User: An aspartate set among lysines marks the site on this target, an Enterococcus toxin of the RelE/StbE addiction module family.

The target sequence is: MLNYRTTKRFDKDVKKLIKQGKPLEKLQTAMDLLINEEELGQEYKLHPLEPKNQIPKRWDMHIGGQSSDWVVIFYYEFEKNTIIFERTGSHSELFK

The starting minibinder is: MPSESEKERLAELARALAEIFAEMEGDEPSQVTIDPERLTATIDGEEITPEEVEYAYFFFNHYR

Predicted structure:
Amino acid sequence: MLNYRTTKRFDKDVKKLIKQGKPLEKLQTAMDLLINEEELGQEYKLHPLEPKNQIPKRWDMHIGGQSSDWVVIFYYEFEKNTIIFERTGSHSELFK
Amino acid sequence: MPSESEKERLAELARALAEIFAEMEGDEPSQVTIDPERLTATIDGEEITPEEVEYAYFFFNHYR
């Protein structure tokens, strides 16, 4: 089980999702899988975020189902055994 | 006009949420304020409803 933190920006993203009526249970399920280091199903489409040489390296995970562009962006601080949730929301809004 | 119990509930949830932000966010955590007479709240100056405060509390409290 990893230690976990969120950024202030992530928490602001979550507040926006609440105002949009998004089902936060999907976000919670995805975060808990990552924190507990459980096997992710292929539906999450976990992949490194471009550019791959970012420091720290960032990851992109799709949540919300097949037709959704809802993503979670996160990175690791391995020296502290910690996952940090950085951003969440519509992929098009996060990367515009 | 909000009831006294509604004002008290909002104040309790806002305090709890602020404590969670202080634990989770590190330096300069998100600031939660309330206006009990209007039954409104803010997070870092952005207005939210009491229902949104409660939902935010349940979400973030899961990670406490």

How do they meet?

Reply: The structures and binding effects discussed here are all inferred by computation, not observed in experiments. That aspartate, target Asp11, shares a helix with Lys8, Lys15 and Lys19. Beside them, target Val14, Ile18, Leu24, Leu27, Met31 and Ile35 form a hydrophobic surface, which the binder's second helix covers. Each mutant is compared with the parent, the best design so far.

User: Binder Phe21, in the first helix, only grazes target Asp11. Does Phe21Arg improve recognition of the target?

Reply: No, predicted recognition worsens greatly. The mutant has no reliable pose, and so faint an original contact does not explain the loss.

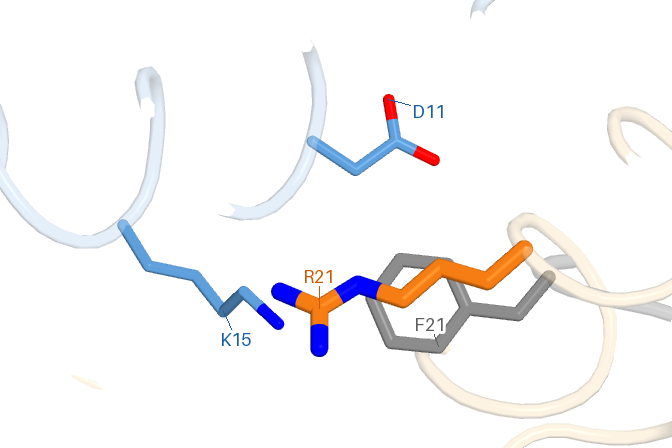
Phe21Arg is overlaid on the parent's pose near target Asp11 and Lys15, with the old side chain gray, the new one orange and target residues blue. Each close-up shows one of several predicted models, with close polar atoms joined by dashes; the text goes by what most predictions agree on, which may be fewer bonds.

User: Binder Met24 rests on target Thr6, and binder Phe60 on target Asp11 and Val14. Binder Tyr63 lies against target Tyr4, Met31 and Ile35 and hydrogen-bonds to Asp32. Together, Met24Asn, Phe60Asn and Tyr63His would impair recognition. True?

Reply: True, modelled recognition is severely impaired, and no convincing complex forms. Smaller polar side chains probably give up hydrophobic packing, though no single mutation can be blamed.

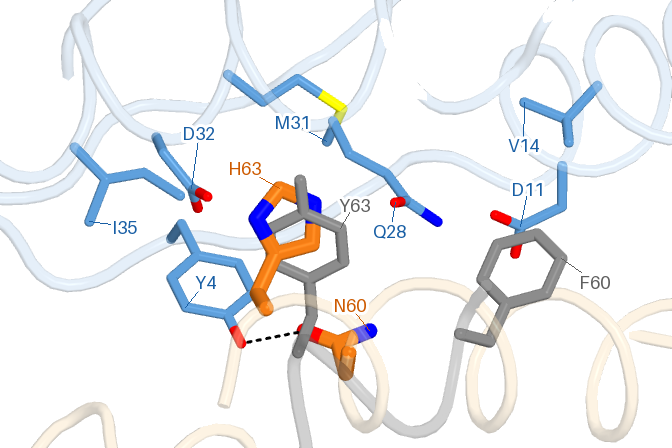
Tyr63His and Phe60Asn are shown with target residues including Tyr4, Val14 and Met31.

User: Binder Asp44 and Glu52 form salt bridges with target Lys8 and Lys19, respectively, and binder Phe60 covers target Val14. True or false: Asp44Tyr, Glu52Leu and Phe60His would boost affinity.

Reply: False; predicted affinity falls sharply. The binder's placement becomes uncertain, plausibly because two charge pairs and a nonpolar ring go at once.

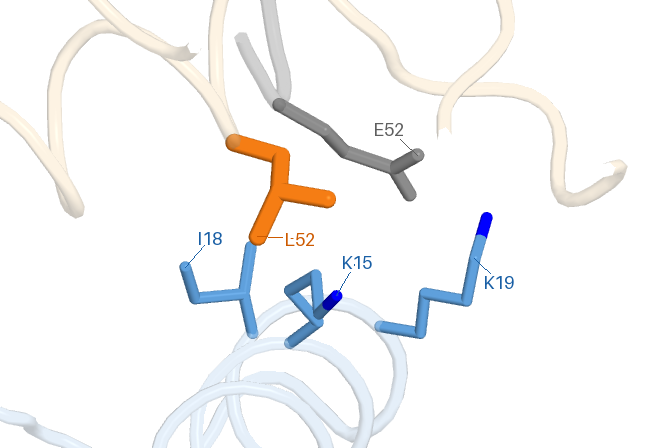
Glu52Leu is overlaid on the parent's pose beside target Lys15, Ile18 and Lys19.

User: Would Met24Trp, at the binder's first-helix contact with target Thr6, help or hurt?

Reply: Neither, really, in the predictions, so the parent stays. The tryptophan leans on target Arg5 instead, apparently trading one modest contact for another.

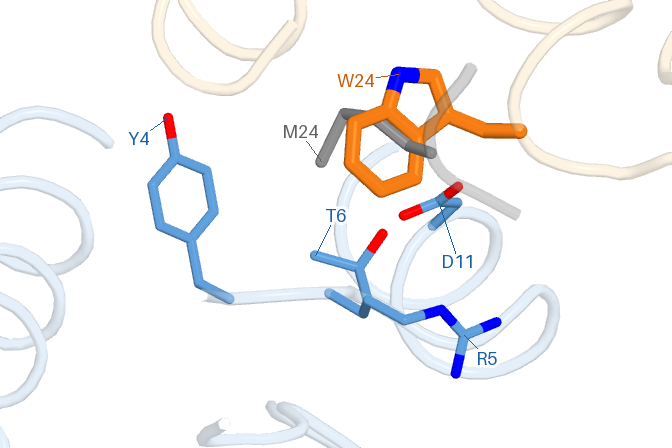
Met24Trp appears with target Tyr4, Arg5, Thr6 and Asp11.

User: Binder His62, in the second helix, touches target Gln28 and hydrogen-bonds to Asp32. Does His62Asn improve recognition?

Reply: No; computed recognition is about the same, and the mutation is not kept. Asparagine only brushes target Tyr4 and Gln28, and binder Phe59 loses contact with target Met31. The histidine's hydrogen bond seems dispensable.

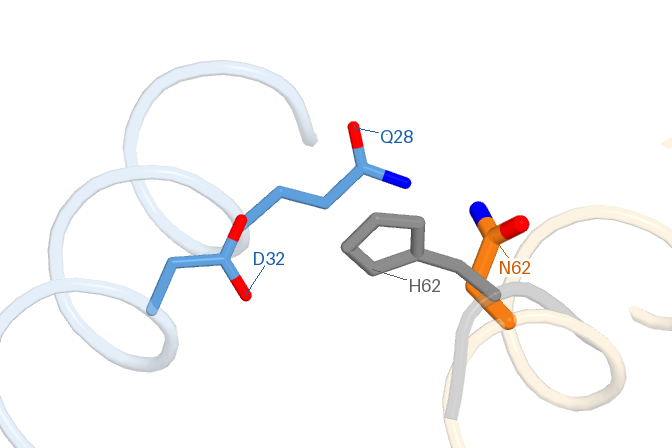
His62Asn is shown beside target Gln28 and Asp32.

User: Binder Glu28, in a loop, makes a backbone hydrogen bond to target Lys8. Binder Glu52 pairs with target Lys19, and binder Ala56 just reaches target Ile18. Glu28Gly, Glu52Thr and Ala56Leu would impair recognition. True?

Reply: True, recognition is predicted to suffer, and there is no dependable pose to inspect. A lost salt bridge or a floppier loop could contribute, but the three effects cannot be separated.

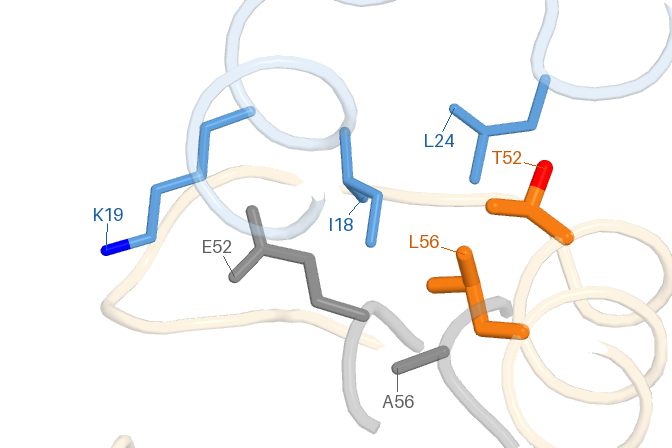
Ala56Leu and Glu52Thr appear with target Ile18, Lys19 and Leu24.

User: Binder Glu23 has no lasting target contact, while binder Phe60 and Tyr63 cover target Val14 and Met31, respectively. True or false: Glu23Trp, Phe60Leu and Tyr63Phe would boost affinity.

Reply: False; expected affinity drops steeply, with no trustworthy pose. Every mutant replacing binder Phe60 so far fares badly, which suggests its ring matters, although none changes it alone.

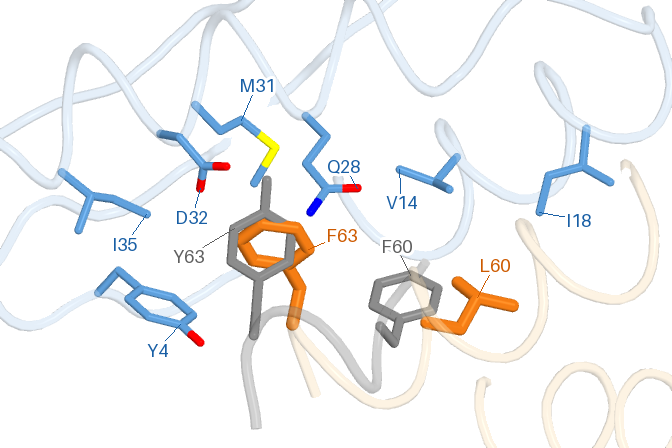
Tyr63Phe and Phe60Leu are shown with target residues including Val14, Met31 and Asp32.

User: Binder Met24 still rests on target Thr6. Would Met24Arg help or hurt?

Reply: It is predicted to help, and this mutant becomes the parent. Arginine hydrogen-bonds to target Thr6 and forms a salt bridge with Asp11, though binder Phe59 loses contact with target Gln28. The likely advantage is a long, positive side chain that complements the aspartate as neither methionine nor tryptophan can.

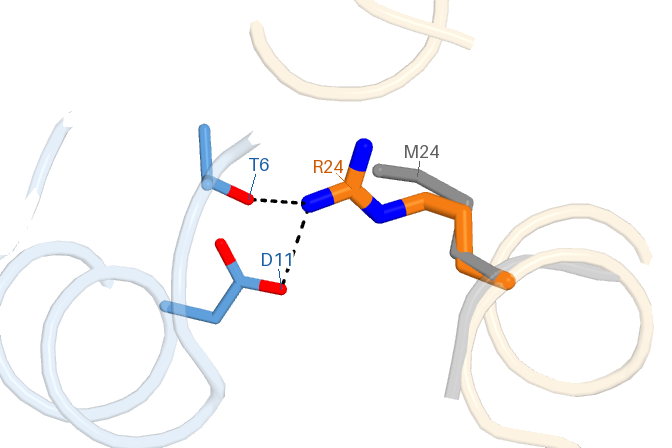
Met24Arg is shown with target Thr6 and Asp11, the old binder overlaid on the new pose.

User: Binder Glu46, in the third strand, lies against target Lys19 and forms a salt bridge with it. Does Glu46Tyr improve recognition?

Reply: No, modelled recognition worsens. Tyrosine still touches that lysine but cannot pair with its charge, which probably explains the decline. Binder Glu52 also loses contact with target Ile18.

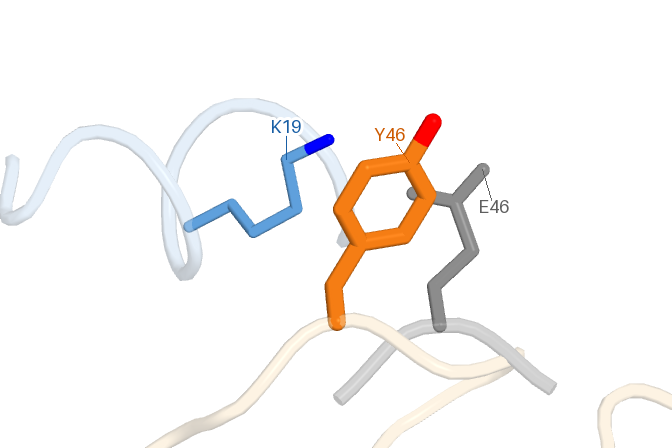
Glu46Tyr appears next to target Lys19.

User: Binder Ile48, on that strand, touches target Lys19. In the binder's second helix, Ala56 grazes target Ile18, and binder Phe58 has no stable contact. Ile48Tyr, Ala56Leu and Phe58Asp would impair recognition. True?

Reply: Not true; predicted recognition improves, and all three pass into the parent. Binder Tyr48 lies against target Ile18 and Lys19 and hydrogen-bonds to the backbone of Lys15. Binder Leu56 reaches target Val14, Lys15 and Ile18, while binder Asp58 stays out of steady contact. Binder Asp44 and Glu52 gain salt bridges to target Lys15 and Lys19, respectively. Fuller packing along the target helix is a plausible reason, but no mutation is isolated, and Ala56Leu also occurs in a poorer mutant.

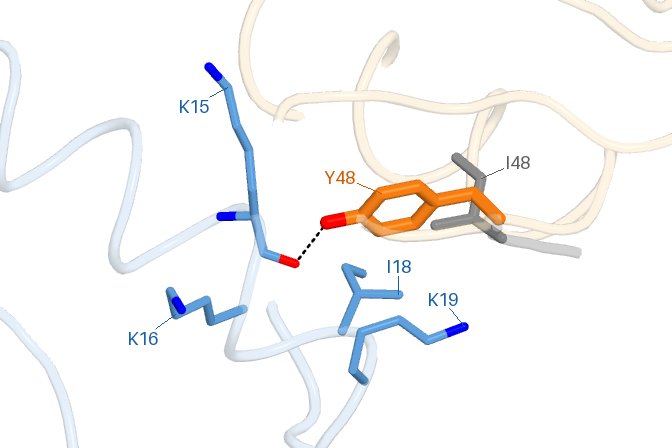
Ile48Tyr is shown with target Lys15, Lys16, Ile18 and Lys19.

User: In this parent, binder Phe21 rests against target Lys15. True or false: Phe21Arg would now boost affinity.

Reply: False; computed affinity again falls sharply. Arginine forms a salt bridge with target Asp11 but brings its positive charge close to Lys15. That lysine loses its bonds to binder Glu25, Ser30 and Tyr48, so repulsion and a disrupted polar network probably outweigh the new pair.

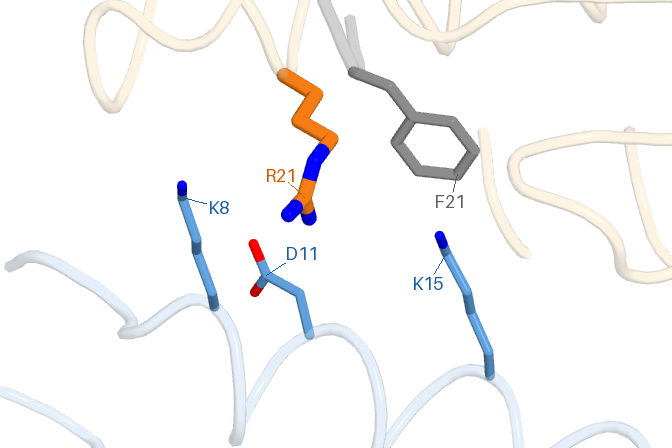
Phe21Arg appears among target Lys8, Asp11 and Lys15.

User: Binder His62 hydrogen-bonds to target Gln28 and Asp32. Would His62Arg help or hurt?

Reply: Neither, really; predicted binding holds level, and histidine stays. Arginine touches target Gln28 and forms a salt bridge with Asp32. Since asparagine is also tolerated, this position probably contributes little, perhaps because water competes for these polar partners.

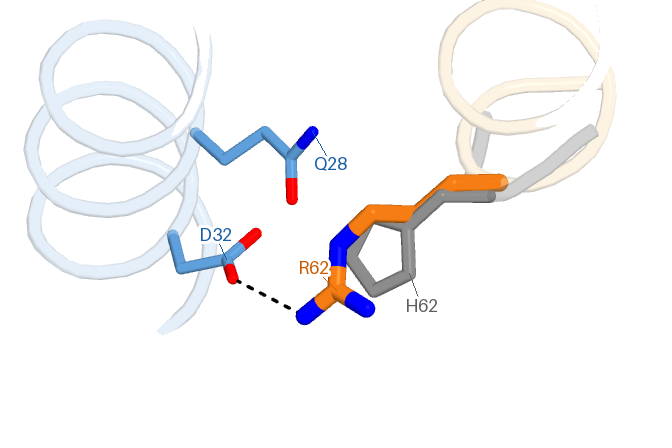
His62Arg is shown beside target Gln28 and Asp32.

User: Binder Tyr55, in the second helix, lies against target Ile18, Leu24 and Glu25, hydrogen-bonding to that glutamate and the leucine's backbone. Does Tyr55Gly improve recognition?

Reply: Yes, modelled recognition improves, making this the parent. Glycine scarcely reaches target Ile18 and Leu24. Binder Phe59 gains contact with target Phe10 and binder His62 with target Asp32, while binder Tyr48 loses its hydrogen bond. These contacts do not clearly explain the gain, though removing the ring might let the helix settle better.

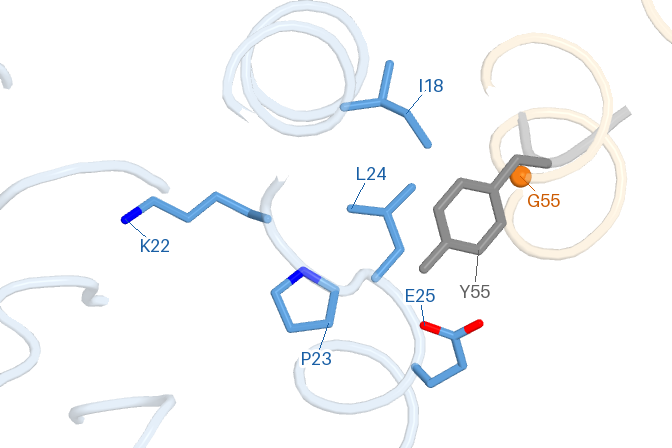
Tyr55Gly appears with target Ile18, Lys22, Pro23, Leu24 and Glu25.

User: Binder Glu47, in the third strand, hydrogen-bonds through its backbone to target Lys19. Glu47Gln would impair recognition. True?

Reply: Not true; predicted recognition stays steady, and the parent is unchanged. Glutamine keeps the same bond, which presumably needs no particular side-chain charge.

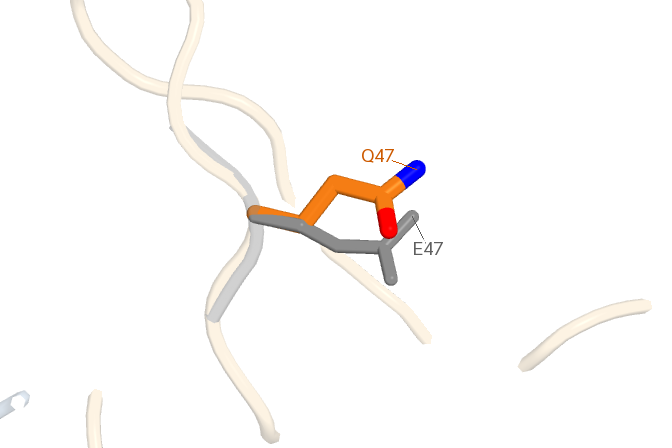
Glu47Gln is shown with no target residue near enough to draw.

User: Binder Glu25 pairs with target Lys15, close to the like-charged Asp11. Binder Tyr48 covers target Ile18 and Lys19, and binder Tyr63 covers target Tyr4, Met31 and Ile35. True or false: Glu25Asp, Tyr48Glu and Tyr63Ser would boost affinity.

Reply: False; expected affinity goes far down. Binder Glu48 forms salt bridges with target Lys15 and Lys19, but binder Asp25 and Ser63 make only glancing contacts. Target Lys15 also loses binder Phe21, Ser30 and Asp44 as partners. Lost aromatic packing and the disturbed lysine network may both contribute.

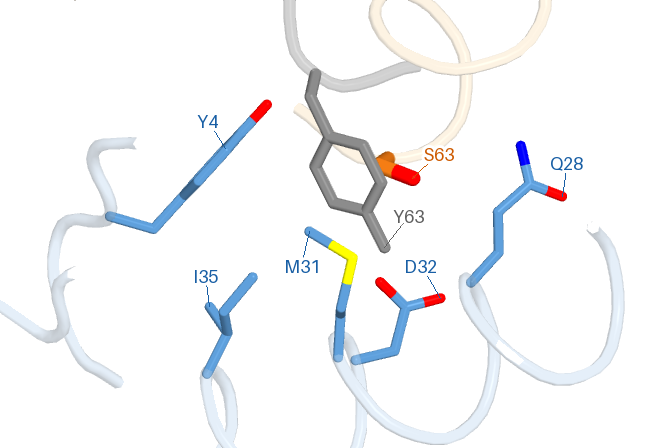
Tyr63Ser appears with target Tyr4, Gln28, Met31, Asp32 and Ile35.

User: Besides that packing, binder Tyr63 hydrogen-bonds to target Asp32 and the backbone of Gln28. Would Tyr63Phe alone help or hurt?

Reply: Neither, really, by prediction, so tyrosine stays. Phenylalanine loses those bonds, keeps the packing and makes a backbone hydrogen bond to target Tyr4. The ring thus seems more important than the hydroxyl, and the earlier loss with Glu23Trp, Phe60Leu and Tyr63Phe more likely stems from the other two mutations.

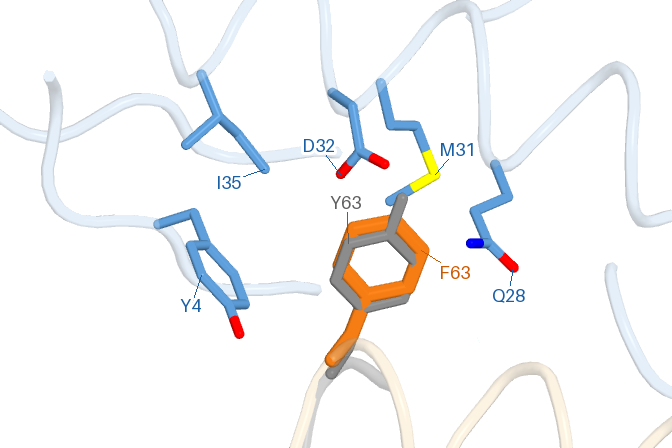
Tyr63Phe is shown with target Tyr4, Gln28, Met31, Asp32 and Ile35.

User: Which design ranks best overall?

Reply: The one carrying Met24Arg, Ile48Tyr, Tyr55Gly, Ala56Leu and Phe58Asp. Its predicted binding is far better than the starting design's, and its interface is modelled with confidence.

Its sequence is: MPSESEKERLAELARALAEIFAEREGDEPSQVTIDPERLTATIDGEEYTPEEVEGLYDFFNHYR

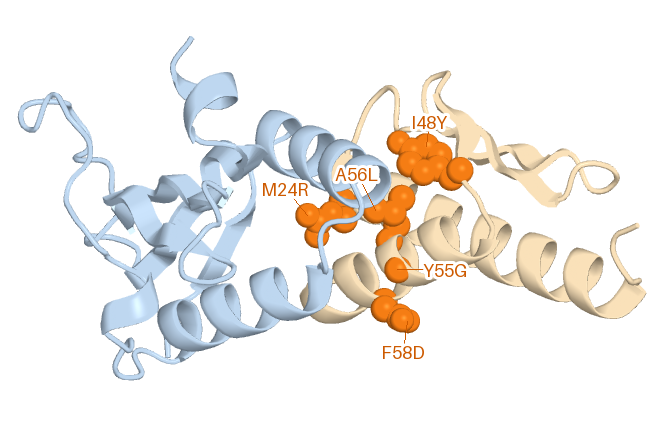
The whole complex shows the target in pale blue and the binder in pale orange, with side chains that differ from the start as orange spheres.

User: What does this target want from a binder?

Reply: The predictions favor a helix that lays large nonpolar side chains across the target's hydrophobic surface. Binder Leu56, Phe59 and Phe60 surround target Val14, and an aromatic ring at binder position 63 covers target Tyr4, Met31 and Ile35. Binder Tyr48 extends the packing over target Ile18 and Lys19. Bulk is not favored everywhere, since glycine outranks tyrosine at binder position 55.

Around that core, they favor carefully placed charges: arginine at binder position 24 for target Thr6 and Asp11, acids at binder positions 25 and 44 for target Lys15, and acids at binder positions 46 and 52 for target Lys19. Of these, only 24 and 46 are supported by single mutations. Binder positions 47 and 62 tolerate the polar replacements tried.

They disfavor arginine at binder position 21, beside target Lys15, trading the acid at binder position 46 for tyrosine, and combinations that put smaller or more polar side chains at binder positions 60 or 63.